Fitting an antibody to the helical face of a plant SAM domain

This site posed a mixed chemical problem: exposed leucines and a methionine lay among glutamines and charged side chains, so a binder had to cover greasy surface without stranding polar groups. The target was a SAM domain-containing protein from flowering plants (Mesangiospermae), and the binder was an antibody Fv. All structures and outcomes here were computed, not measured.

Target sequence: MIGQKFSKPQSEDTYYSRTRSMLQQLGLQKYEKNFKKGLLTDQTLPLLTDSALRDVKIPPGPRLLILDQIKRDPELVQAK

Starting design: VH: QVQLVQSGAEVKKPGASVKVSCKASGYTFTDHYIHWVRQAPGQGLEWMGWIYPKIGVTNYAQKFQGRVTMTRDTSISTAYMELSRLRSDDTAVYYCARNLDHKSILYLRTLAYWGQGTLVTVSS VL: DIQMTQSPSSLSASVGDRVTITCRASQSISSGLNWYQQKPGKAPKLLIYAASSLQSGVPSRFSGSGSGTDFTLTISSLQPEDFATYYCQQSFSAPATFGQGTKVEIK

Modelled complex:
């Protein structure tokens, strides 16, 4: 059984599920590590700013794509 | 309604470049991605890349990286695809396409509207 | 890149037949699968998106099913205008990739 119901620690991947999907769709999957390094989780998506993305060393073009997608897609930023 | 009208057929020699235009109407041009897809005679569909007209950022298929340039002019709602250093195997119909009318990121590569295609023939 | 493999490459069928075309992804794409129809000299036309959602204006005889790696396009009762080539395409991740196509011909 590979579920998260036995004593194994919870995977960090559960905190980045929506972020990973967004980055894959935008062709920006190589920046997932930048989000993890800066602890920019799914819960922080509605709070993201250009300066936050810059601080984790994401280039300007990708930053604009990410911020625009968050603005236009309210389902992406919804907490579950 | 949504319409994508492409520039006419072109005949080119190997080593030349071609620039195909795709004029959009019936929607807000800056709200959606424009994809470019080609089809060699008798062959299947091959995705080349996309441009997001709002900010001009592009994503190219690795095969075309270094030879393709996608641009747009938002004042005339027109996207462009330029392919350089043409070879005979670049002979194909080139299509522009727009994503589905949906704000969800899941549909960015769902190609709901297509231009009529532009035949580019590369021969010596 | 995610490889998309269609089966069969071609088939012959009669008007009224039930036609089934399959598409297999080289890795899971969840429900990120589209189907297109293309007639000679024409641009592709979106039929099905998100594996099973029917695009507006597409006849209800077309349906899609599947998730993960295995997907099916079904035409419940083939009509004369359905003789065309059909392509699947994954929309799960960049780069978008297409199957090689399935040509549906008159028997």

Antibody residues are marked HC (heavy chain) or LC (light chain), and unmarked residues are the target's. Numbering is sequential along each chain. Each design was built on and compared with the reference, meaning the best design up to that point.

The first design combined HC W50N, K54L and S104Q. In CDR-H2, HC W50 had rested against L26 and L65, and HC K54 had formed a salt bridge with D68. In CDR-H3, HC S104 had only grazed Q69 and D73. The result was a large predicted loss, with no reliable binding pose. Removing both an aromatic cover and a charge pair was a plausible cause, though the substitutions were not tested separately.

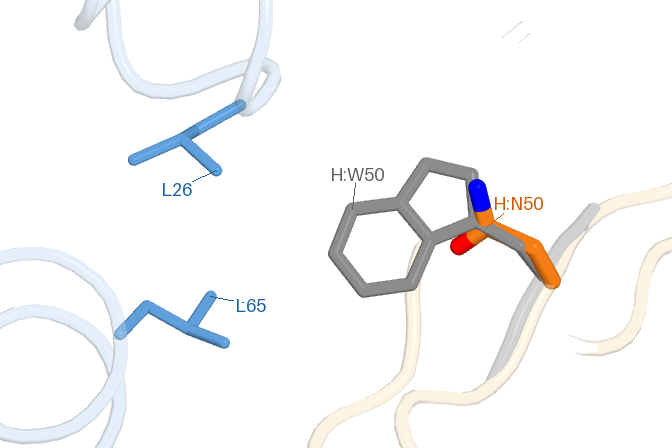
HC W50N laid onto the earlier design's pose near L26 and L65, with the old side chain gray, the new one orange and target residues blue. Throughout, dashed lines are the polar contacts of just the one model drawn; only those that persist from model to model count as bonds in the text.

Next came HC K103T, HC I105V and LC F92S. HC K103 and LC F92 had made backbone hydrogen bonds to Q69 and Q25, respectively. HC I105 had contacted M22, Q25, L26 and Q69, with its backbone bonded to D73. This design was predicted to bind better and became the reference. HC T103 and LC S92 kept their backbone bonds, while HC V105 touched Q25, L26 and Q69. The bulkier side chains were apparently dispensable, but the contacts did not explain the gain.

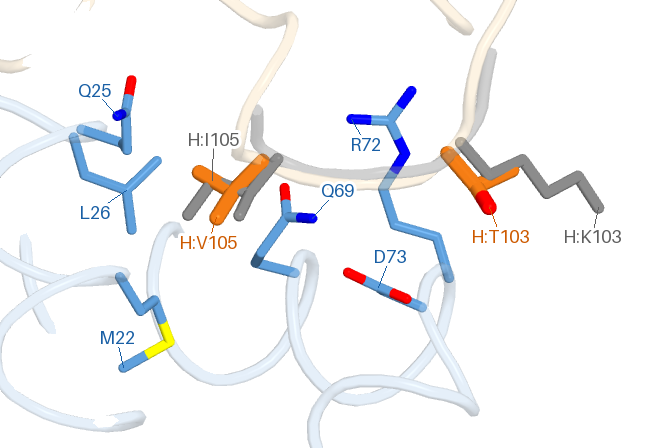
HC I105V and K103T with M22, Q25, L26, Q69, R72 and D73.

HC V105L, HC R109N and LC A94E followed. Besides changing that valine, they replaced an arginine that lay against Q25 and hydrogen-bonded to its side chain and backbone, and a CDR-L3 alanine that skimmed Q24 and G27. Predicted affinity was far lower. No dependable pose emerged, so the responsible substitution could not be identified.

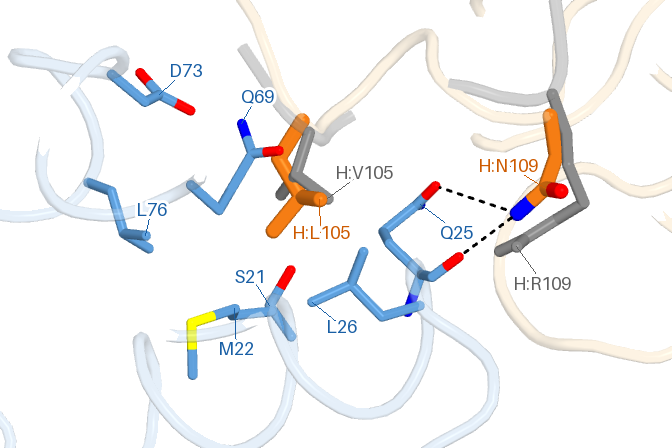
HC V105L and R109N with S21, M22, Q25, L26, Q69, D73 and L76.

HC R109E alone reversed the charge of the residue holding Q25. It underperformed in silico. The glutamate found no lasting partner and the antibody moved, losing the contacts of HC V57 with G61, HC T103 with Q69 and HC V105 with Q25. A carboxylate, which cannot donate hydrogen bonds and is costly to bury, probably suited this spot poorly.

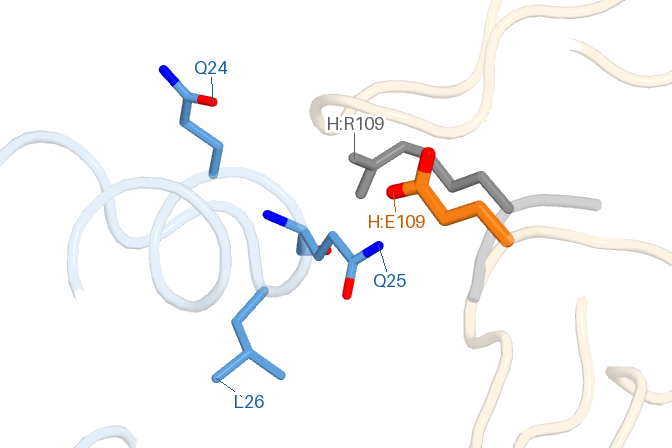
HC R109E with Q24, Q25 and L26.

HC D31I changed a CDR-H1 residue whose backbone bonded to R72. It was predicted to weaken binding. That bond survived and LC A94 gained a backbone bond with Q24, so the contacts offered no explanation. The aspartate may have supplied longer-range attraction to R72, or simply suited an exposed position better.

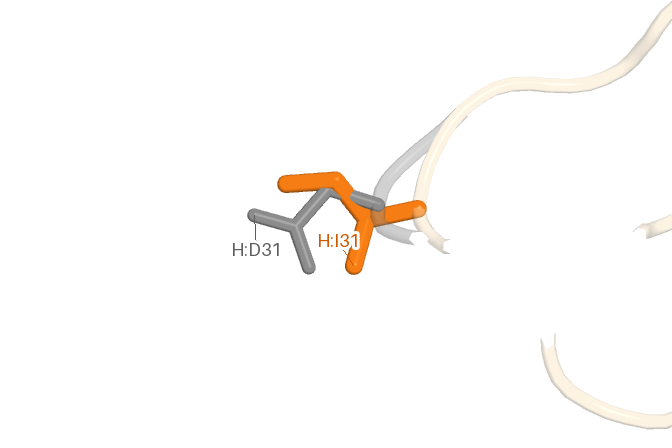
HC D31I, with no target residue close enough to be drawn.

Another design joined HC V105I with LC S91G and S92D. The valine had touched Q25, L26 and Q69, LC S91 had brushed Q25, and LC S92 had bonded to Q25 through its backbone. It was predicted to bind much worse, and no trustworthy pose was found. Isoleucine had been accommodated in the starting design, so suspicion fell more on a loosened or newly acidic CDR-L3.

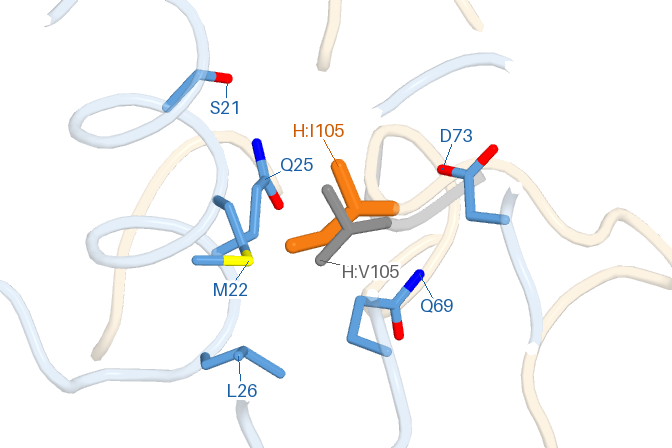
HC V105I laid onto the earlier design's pose, with S21, M22, Q25, L26, Q69 and D73.

HC R109L put a nonpolar side chain in place of the arginine bonded to Q25. This gave a predicted gain and a new reference. Leucine still leaned on Q25, while LC S93 gained a hydrogen bond to Q29 and the LC A94 backbone bonded to Q24 and Q29. HC V105 lost L26, and LC S92 lost its Q25 bond. Given the glutamate result, covering Q25 seemed to matter more than hydrogen bonding to it, and the shorter leucine may have let CDR-L3 settle differently.

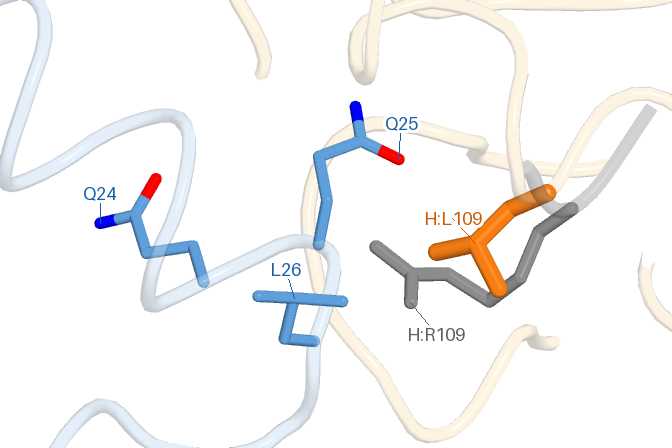
HC R109L with Q24, Q25 and L26.

HC I55L and V57I altered CDR-H2, where HC I55 had met L64 and L65, and HC V57 had met G61 and L65. The pair outperformed the reference in silico and was carried forward. HC L55 kept the same partners, and HC I57 additionally reached L64. LC S92 recovered its Q25 bond, and LC S93 came against Q24. Fuller coverage of the exposed leucines was a likely reason, although neither substitution could be credited alone.

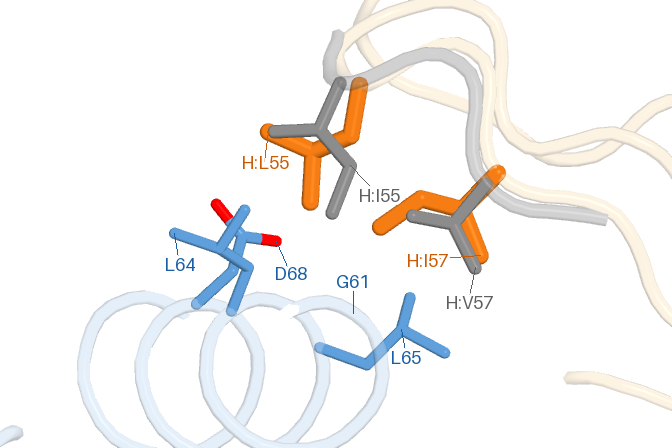
HC I55L and V57I with G61, L64, L65 and D68.

HC N59W, T103E and L109S were then combined. HC N59 had sat at the edge of L26 and G27, HC T103 had by now bonded to both Q69 and the R72 backbone, and HC L109 had covered Q25. Predicted affinity was lower. The tryptophan lay against G27 and bonded to its backbone, but HC E103 lacked the R72 bond, HC S109 made no persistent contact, and LC S93 left Q24. Uncovering Q25 may have outweighed the new contact.

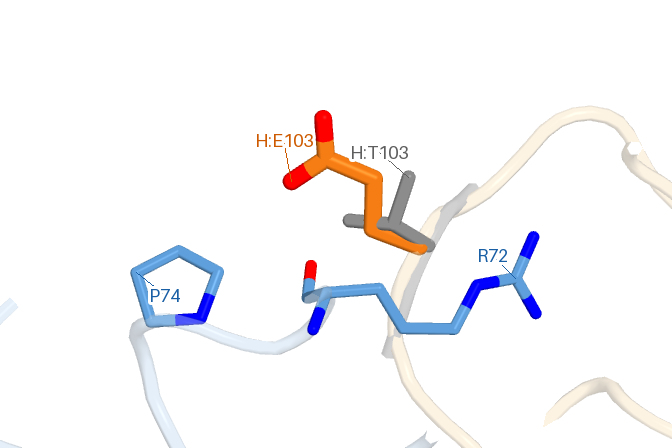
HC T103E with R72 and P74.

HC Y33F removed the hydroxyl from a CDR-H1 ring in light contact with L26, L65, Q69 and R72. Predicted binding was essentially unchanged, and the reference stayed. The phenylalanine settled against L65, while HC T103 lost its bonds to Q69 and R72. The hydroxyl appeared unnecessary.

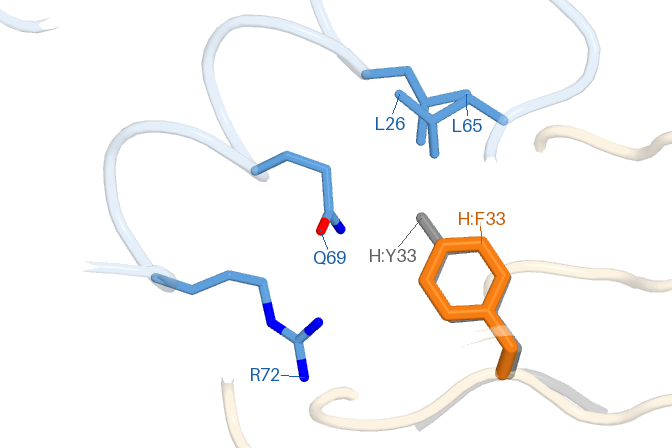
HC Y33F with L26, L65, Q69 and R72.

The next design carried HC S104K, HC L109Q and LC S92D. HC S104 had lain loosely beside Q69, D73 and E75, while the other two residues had engaged Q25. It was predicted to weaken binding sharply. The lysine formed a salt bridge with E75, HC Y52 and HC H102 gained bonds to R72, and LC D92 kept its backbone bond. However, HC Q109 scarcely reached Q25, HC W50 lost L65, and HC T103 lost its bonds. The added polar contacts probably could not repay the poorer packing.

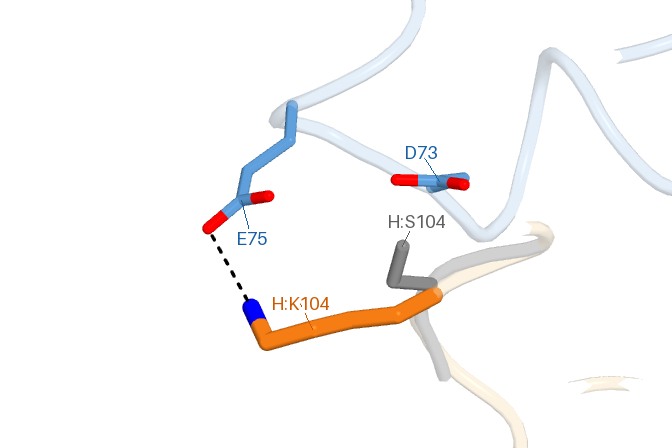
HC S104K with D73 and E75.

LC S92K placed a positive charge on a residue whose backbone bonded to Q25. It performed about the same in silico and was not kept. The bond remained, as it had with phenylalanine and, where a pose was available, aspartate, consistent with a main-chain interaction.

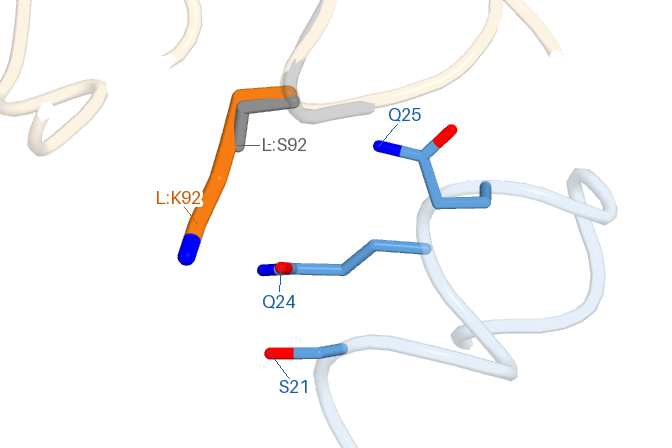
LC S92K with S21, Q24 and Q25.

HC Y33R and L106F changed two peripheral residues, the tyrosine near L26, L65, Q69 and R72 and a leucine that skirted S21 and Q25. There was no clear predicted gain or loss, and neither was retained. HC F106 contacted S21, while HC R33 brought its positive charge near R72 and HC K54 no longer lay against D68. The effects could have been small or could have cancelled.

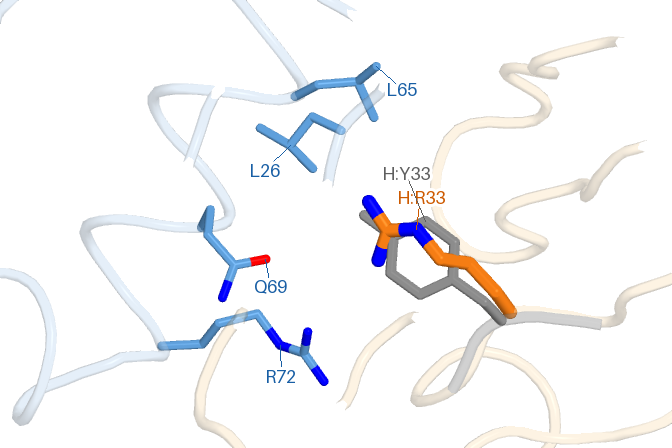
HC Y33R with L26, L65, Q69 and R72.

HC L106F was also tried alone, again replacing the leucine beside S21 and Q25. Predicted affinity stayed level, leaving the reference in place. The ring reached S21 and L76, and HC V105 regained L26. Extra contact at this rim seemed to add little, which also suggested that HC Y33R had been roughly neutral.

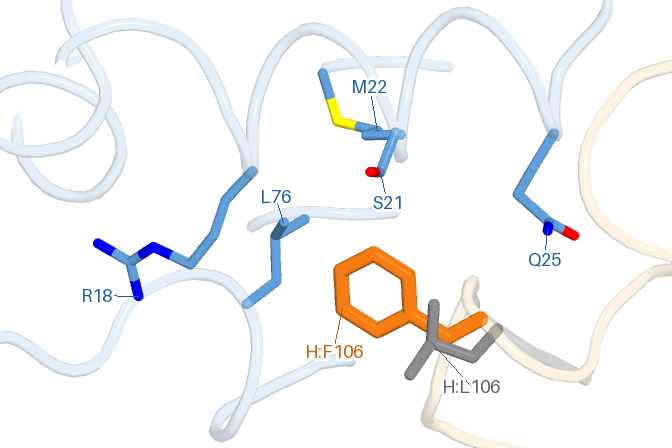
HC L106F with R18, S21, M22, Q25 and L76.

HC L108Y enlarged a CDR-H3 residue that had only glanced off Q25 and L26. It produced a predicted loss. The tyrosine contacted L26 and Q69 and hydrogen-bonded to Q69 and R72, while HC T103 lost its bonds to those same residues. The ring may have crowded the loop, since losing those bonds had carried no clear cost with HC Y33F.

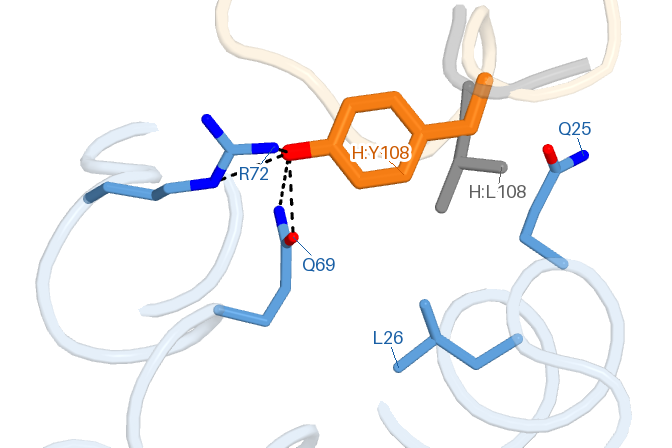
HC L108Y with Q25, L26, Q69 and R72.

HC V105S made a polar residue of the valine, which in this reference touched M22, Q25 and Q69 and bonded to D73 through its backbone. Predicted binding held about even, and the serine was not adopted. It gave up M22 and Q25 but added a side-chain bond to D73. The HC L108 backbone bonded to Q25, and HC T103 again lost its bonds. New hydrogen bonding may have offset the lost packing.

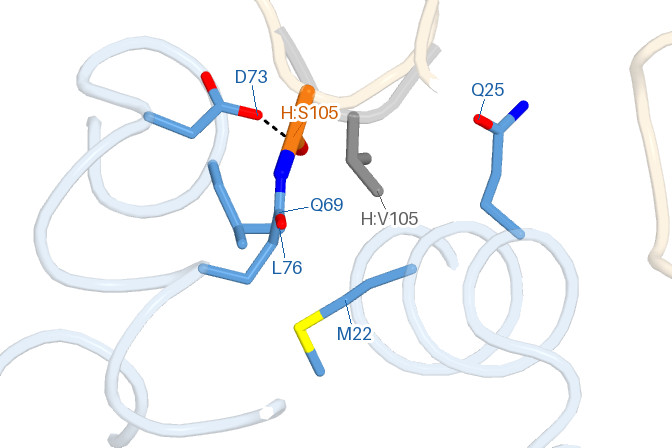
HC V105S with M22, Q25, Q69, D73 and L76.

The best design overall carried HC I55L, V57I, K103T, I105V and R109L, together with LC F92S. It was predicted to bind far better than the start, with moderate confidence in the modelled interface.

Final design: VH: QVQLVQSGAEVKKPGASVKVSCKASGYTFTDHYIHWVRQAPGQGLEWMGWIYPKLGITNYAQKFQGRVTMTRDTSISTAYMELSRLRSDDTAVYYCARNLDHTSVLYLLTLAYWGQGTLVTVSS VL: DIQMTQSPSSLSASVGDRVTITCRASQSISSGLNWYQQKPGKAPKLLIYAASSLQSGVPSRFSGSGSGTDFTLTISSLQPEDFATYYCQQSSSAPATFGQGTKVEIK

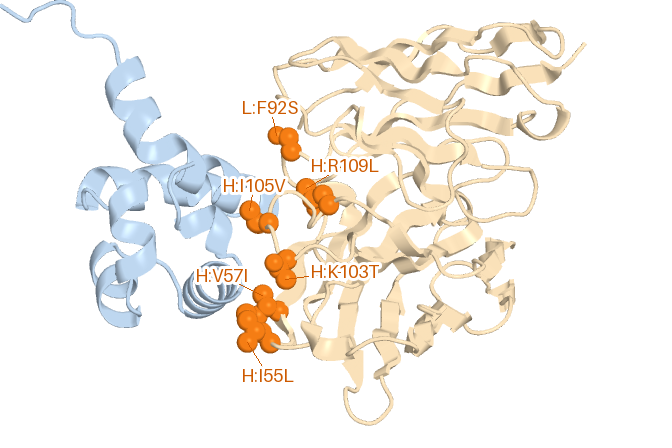
The whole final complex, with the target pale blue, the binder pale orange and side chains that differ from the start as orange spheres.

The predictions favored nonpolar cover over L26, G61, L64 and L65, supplied by HC W50, L55 and I57, with HC Y52 and K54 meeting the neighboring D68. At Q25 they favored leucine at HC 109 over arginine, with CDR-L3 bonding to Q24, Q25 and Q29, largely through its backbone. Small residues served at HC 103 and 105, along Q69, R72 and D73, and aspartate was preferred to isoleucine at HC 31. HC 33, HC 106 and LC 92 tolerated some variation.

The clearest things to avoid were glutamate at HC 109 and tyrosine at HC 108. Neutral polar residues at HC 109, aspartate at LC 92, and the removal of HC W50 and K54 also accompanied predicted losses, though only in combination with other substitutions. Added contacts alone did not reliably raise predicted affinity, and the favored designs kept both the leucine patch and Q25 covered.